# Fitting a minibinder to a peptidyl-prolyl isomerase

How can a small protein cover oily side chains without stranding the polar groups between them? That is the problem at this site on a peptidyl-prolyl cis-trans isomerase from Pseudomonadota, where leucines, valines and aromatic rings lie among glutamines and acidic residues. All structures and outcomes here are computed, by comparing predicted interfaces, and none is measured.

Target: MTLVQPGSFLTLHYRLSGPDGVAFIDTFAAQPATLSLGAGELSPALEERLIGLREGERAVFDLPAGVAFGERQPQMVQWVARKLLDELATPDQRWTVGDVVQFPTPDGTGTYAGTVRDVREDGAVLFDFNHPLAGQPVRFEVHIIGVL

Starting binder, 75 residues: GSRVIDAEKMVRKVRRILEIAGLTAEEIGRAHREQDEESLRILEEVRRKAMAEGEEADDIGLVAFIYSIHYLDQQ

A model of the two together, with the target as the first chain:
């Protein structure tokens, strides 16, 4: 008789994947996550789907493109000069399309992940800082383990 | 694997650019996000000032970009 409500603290397994079926997050292969609804730990659209689920319940939600992680934003894609990369990273670092690179936040307390999309002839690198699922439909699979 | 930009070097670069520009982090990040004529003019003036102080033009783009991301995350 325990239902997920706004403000619930829960333990769950979940998997978030895009149209190619590759999971962005998948706890089923590991330990369950804990989640405080309303704390900003999961996008509001995803948290909304959890409201009303029962302890022990399994569910699958398909969210339309842009609902879970917003639209792709062109301003979050940025060329970075090779000279700057050499200054800020390990010398002789190779940059390969598909690499995920952690850039420090301005206050130095965290990172933003940028994905390499292109490498130019002069060595400049195009980084994409959009969420990998931005602008895409999302499959959200859940198994509620406990509602506290 | 995992590749990380040096945090200390990045923070120093960011601080240097903001000092030269005389702008707040919010101002430079908003200019990068908006991309209207005024914003582009602001960013070009920052670029000009920074280059006069010996910084590279591309460094300004990265700084403005990082703050535009940070500002979005806080909204």

Each variant is made from and compared with the working design, the best so far.

## 1. D6→E/K9→I

Binder loop residue D6 makes a backbone hydrogen bond with target L88, and K9, in the binder's first helix, rests against that leucine. What happens when both change?

Prediction: The variant ranks worse and is dropped. It cannot be placed on the target with confidence, so no contacts explain the result.

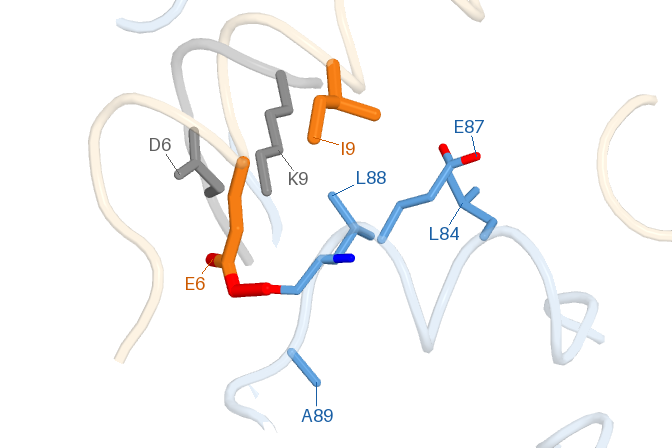
D6→E/K9→I, with old side chains gray, new ones orange, and target L84, E87, L88 and A89 blue. Only one of the repeated predictions is pictured each time, with dashes for its possible hydrogen bonds; only those that persist from model to model count as bonds in the text.

## 2. H32→Y

In the binder's second helix, H32 touches target Q75 and hydrogen-bonds to target Q78. How does tyrosine compare?

Prediction: It ranks about the same, and histidine stays. Tyrosine keeps both interactions and adds a hydrogen bond to the target's Q75 backbone, suggesting that either polar ring can serve.

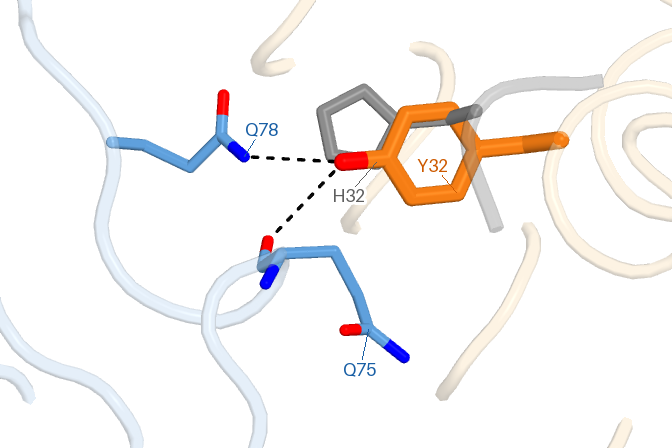
H32→Y beside target Q75 and Q78.

## 3. F65→V/I69→L

On the binder's fourth helix, F65 contacts target M76, Q78 and F129, while I69 contacts target M76, Y112 and F129. What comes of reshaping this nonpolar pair?

Prediction: The variant ranks better and becomes the working design. V65 still meets target Q78 and F129, L69 keeps isoleucine's partners, and binder L62 gains target F103. The helix may sit more snugly, though this comparison cannot divide the credit.

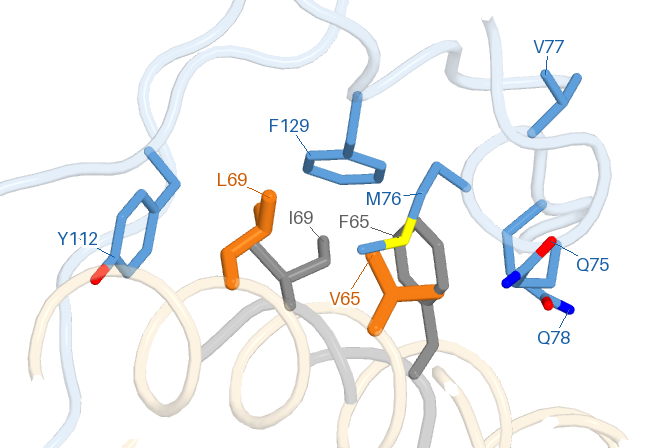
F65→V/I69→L with target M76, Q78, Y112 and F129.

## 4. S2→L

S2, in the binder's N-terminal loop, only grazes target Q102. Does leucine make a difference?

Prediction: Leucine ranks better and is carried forward. It lies against target D99 and V101, while its backbone hydrogen-bonds with those of target V100 and Q102. A larger side chain probably helps hold the loop along this strand.

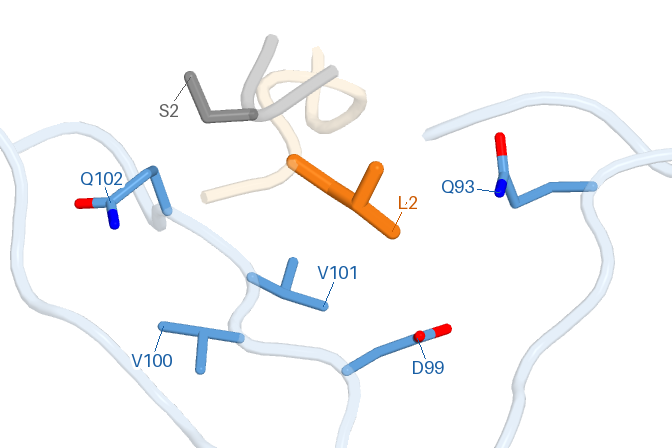
S2→L near target D99, V100, V101 and Q102.

## 5. V4→Y/Q35→A

Both are binder loop residues: V4 sits against target A89, Q93 and W95, and Q35 against target Q75. What if the first grows and the second shrinks?

Prediction: This pair ranks far worse and is discarded. Y4 merely brushes target Q102, and A35 has no steady partner. Binder R3 takes over target D99 and V101 from L2, hinting that the bulky ring shifts the loop, although the loss of Q35 may also count.

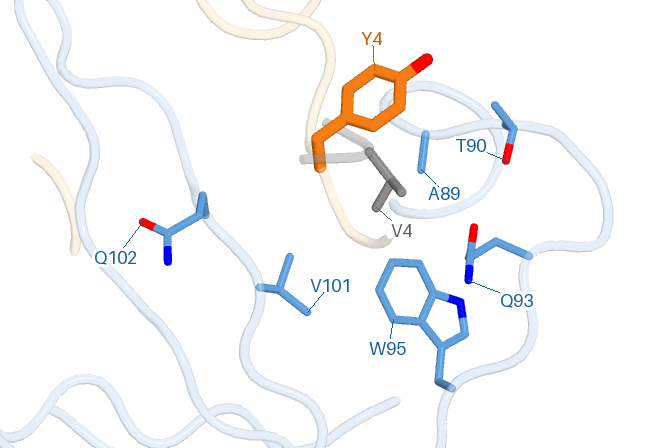
V4→Y among target A89, T90, Q93, W95 and Q102.

## 6. K13→W/L62→D

K13, in the binder's first helix, touches target L84 and forms a salt bridge with target E87. L62, in its fourth, meets target V80, F103 and F129. How do tryptophan and aspartate fare?

Prediction: They rank far worse, and neither is kept. W13 retains only target L84, and D62 only target V80. Burying a carboxylate among nonpolar groups is a likely cost, but the two effects are mixed here.

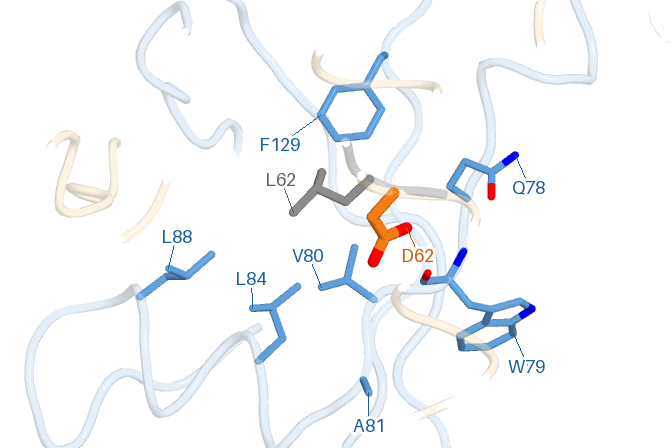
L62→D with target V80, L84, L88 and F129.

## 7. I5→M

Binder loop residue I5 nestles among target L88, V101, F103 and P104. What does a longer, unbranched side chain do?

Prediction: Methionine ranks worse, so isoleucine remains. M5 reaches target A89 and W95 but leaves P104, and binder L2 loses its hold on target D99, V100 and V101. The new contacts seem to come at the expense of the loop's alignment.

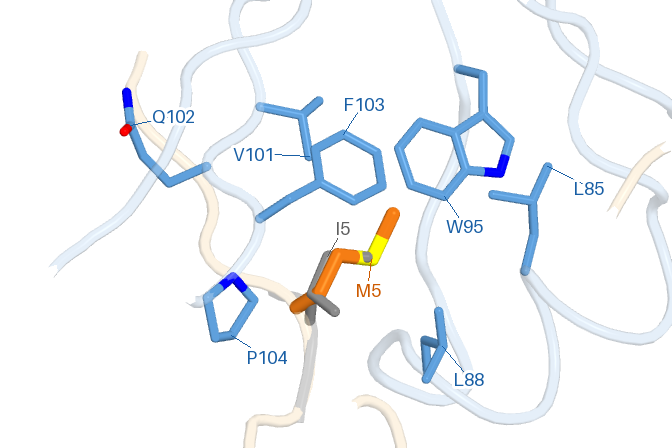
I5→M amid target L88, W95, V101, F103 and P104.

## 8. R33→A

R33, in the binder's second helix, hydrogen-bonds to target Q75 through its backbone. What follows from trimming the side chain?

Prediction: Alanine ranks better and joins the working design. The backbone bond survives, binder V4 gains one with target T90, and binder D58 and L62 gain target V80 and L84, respectively. The arginine side chain appears dispensable, though local contacts do not explain the improvement.

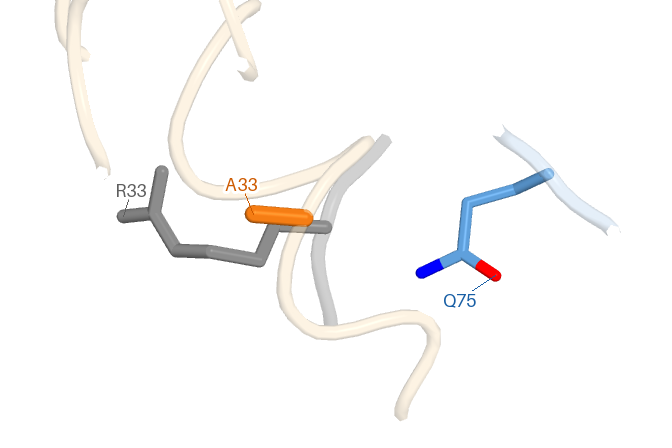
R33→A next to target Q75.

## 9. D59→W/V65→S

On the binder's fourth helix, D59 touches target L84, and V65 touches target Q78 and F129. What happens with a large ring at one and a small hydroxyl at the other?

Prediction: The combination ranks worse and is set aside. W59 adds target L88, but S65 keeps only target F129, and binder K13 and L62 lose target L84. Crowding by tryptophan or thinner packing by serine could be responsible.

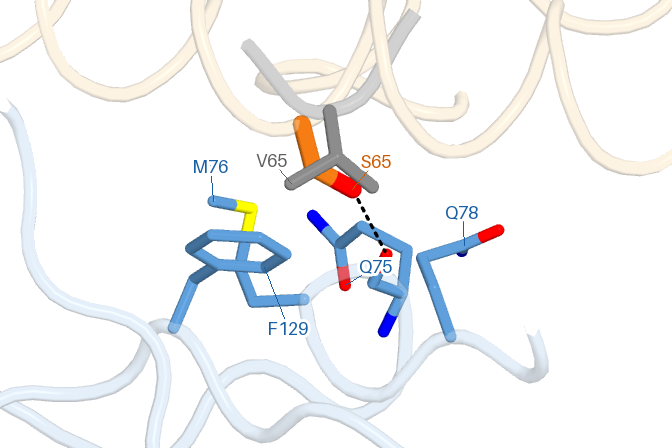
V65→S beside target Q75, M76, Q78 and F129.

## 10. H32→F

Binder H32 now rests on target Q75 and hydrogen-bonds to its backbone. How does a ring without polar atoms compare?

Prediction: Phenylalanine ranks worse and is not adopted. It still touches target Q75, but can hydrogen-bond only through its own backbone. Given the earlier tolerance for tyrosine, a hydrogen-bonding side chain seems useful here.

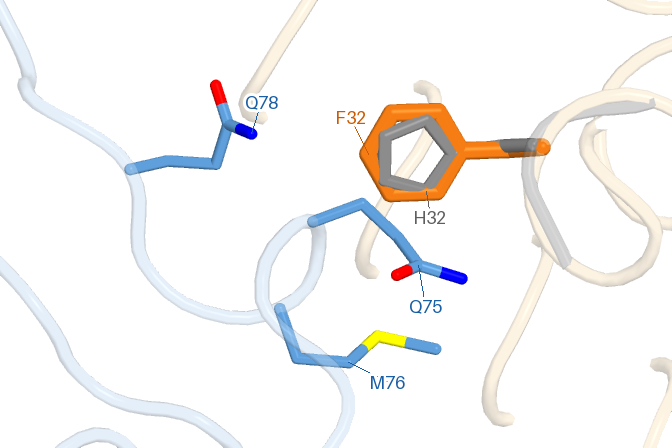
H32→F near target Q75, M76 and Q78.

## 11. A7→V/L62→H

A7, in the binder's first helix, touches target P104, while binder L62 now contacts target V80, L84, F103 and F129. What do valine and histidine bring?

Prediction: The variant ranks far worse, leaving the working design unchanged. V7 keeps target P104, H62 loses target F129, and binder L2 gives up contacts along the target strand. A polar ring may suit the oily patch poorly, or valine may displace the N-terminal loop.

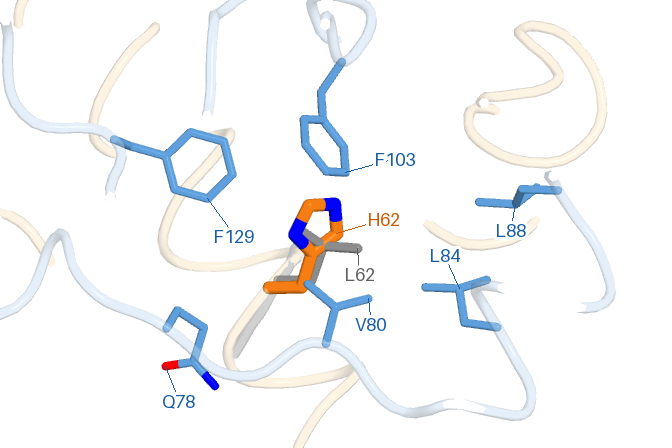
L62→H among target V80, L84, F103 and F129.

## 12. V65→R

Binder V65 lies against target Q78 and F129, one polar and one aromatic. How does arginine do in this mixed setting?

Prediction: It ranks far worse, and valine stays. R65 hydrogen-bonds to target Q78 and the Q75 backbone, but binder H32 and A33 lose their own bonds to Q75. The long, charged side chain apparently gains contacts by displacing its neighbours.

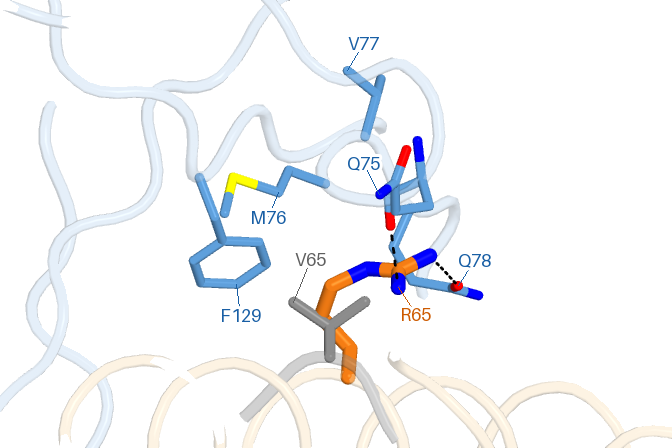
V65→R with target Q75, M76, Q78 and F129.

## 13. D59→N

Binder D59 leans on target L84. Does removing its charge matter?

Prediction: The ranking is essentially unchanged, so aspartate is retained. N59 touches the same leucine, which suggests that this contact does not depend on charge.

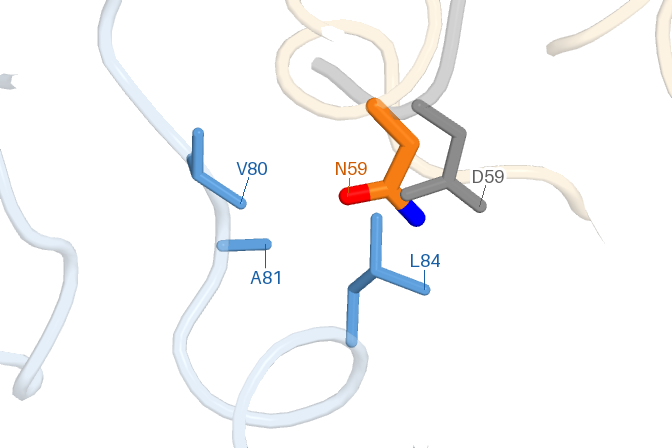
D59→N beside target V80, A81 and L84.

## 14. L2→R

Binder L2 contacts target D99 and V101 and pairs its backbone with target V100 and Q102. What does a positive charge do here?

Prediction: Arginine ranks about level with leucine, which stays. R2 preserves the backbone pairing and trades target V101 for a salt bridge with target D99 and a hydrogen bond to the target's R94 backbone. The polar gains plausibly offset the lost packing.

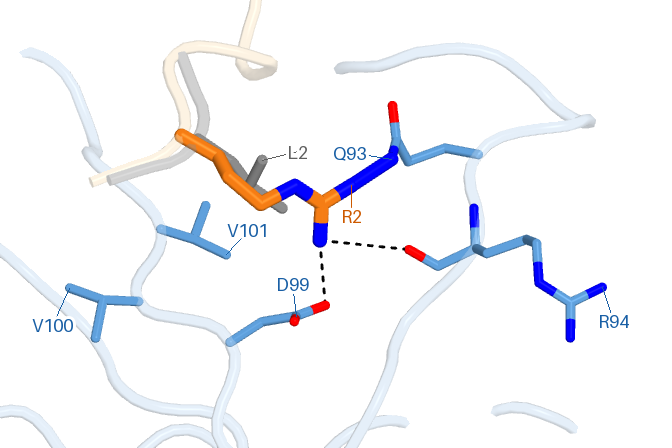
L2→R near target R94, D99, V100 and V101.

## 15. K13→W

Binder K13 still touches target L84 and pairs with the charge of target E87. What does tryptophan do on its own?

Prediction: The variant ranks about the same and is not carried forward. W13 keeps the leucine contact without the salt bridge, so that bridge looks replaceable. This points to L62→D as the main liability in variant 6, although the working design has since changed.

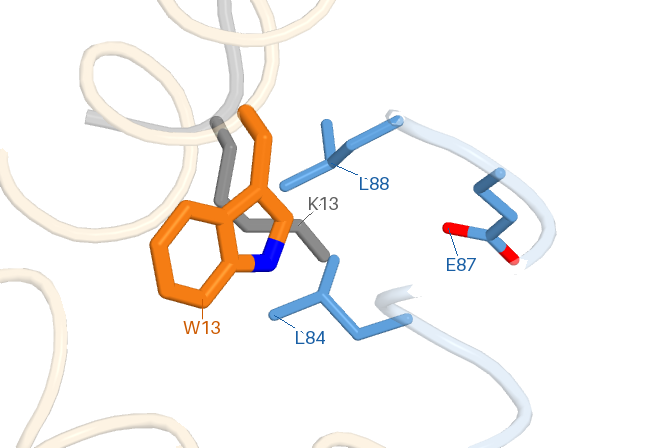
K13→W with target L84, E87 and L88.

## 16. V4→Y/H32→Y

Binder V4 touches target Q93 and W95 and makes a backbone bond with target T90, while binder H32 engages target Q75. How do two tyrosines fare?

Prediction: Together they rank worse and are dropped. Y32 keeps its hold on target Q75 and bonds to Q78, but Y4 only skims target Q93 and Q102, and binder R3 again takes over strand contacts from L2. Because H32→Y alone is neutral in variant 2, V4→Y is the likelier cause.

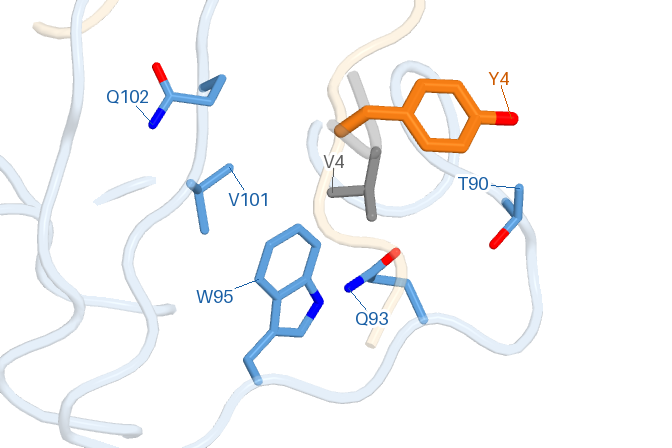
V4→Y beside target T90, Q93, W95 and Q102.

## 17. L2→R/L69→I

Binder L2 lies along target D99 and V101, and binder L69 against target Y112 and F129. What results from replacing both leucines?

Prediction: The pair ranks worse, so both leucines remain. R2 forms its salt bridge with target D99, and I69 meets the same aromatic rings. Since L2→R alone changes little, the branching at position 69 probably matters, though the unchanged partners do not reveal why.

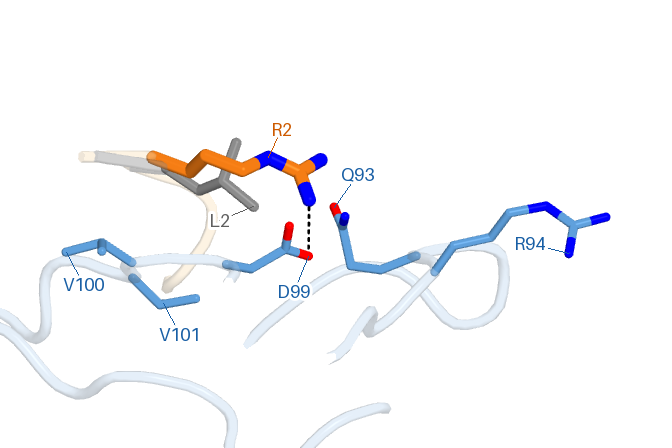
L2→R with target Q93, R94, D99, V100 and V101.

## What this target wants from a binder

The best design overall carries S2→L/R33→A/F65→V/I69→L. It ranks far better than the start, and its interface is predicted with confidence.

Final binder: GLRVIDAEKMVRKVRRILEIAGLTAEEIGRAHAEQDEESLRILEEVRRKAMAEGEEADDIGLVAVIYSLHYLDQQ

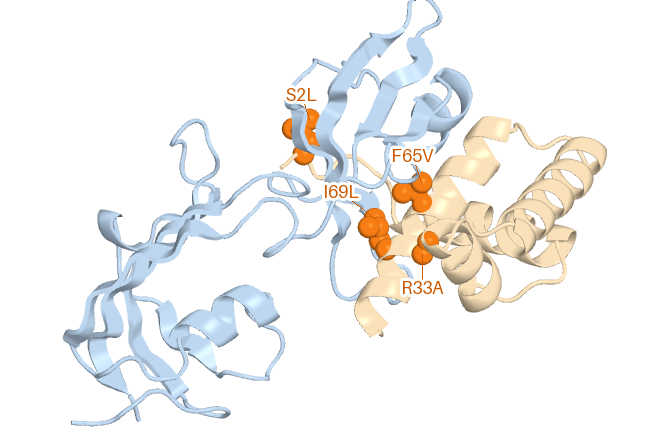
The final complex, with the target pale blue, the binder pale orange and side chains that differ from the start as orange spheres.

The predictions favor two main contact regions. One is the binder's N-terminal loop, paired by its backbone with target V100 and Q102. Position 2 accepts leucine or arginine, while the compact, branched V4 and I5 are preferred to tyrosine and methionine, respectively.

The other is the binder's fourth helix, where L62, V65, I66 and L69 cover target V80, L84, F103, Y112 and F129. Medium-sized nonpolar side chains fare best among those tried, particularly leucine at 62 and 69. Every variant with a polar or charged residue at 62 or 65 ranks worse, though only V65→R is tested alone.

Around these regions, the predictions favor a hydrogen-bonding ring at binder position 32 and alanine over arginine at 33, and they tolerate K13→W and D59→N. They disfavor side chains that win new contacts while disrupting the loop's backbone pairing or the hydrogen bonds to target Q75.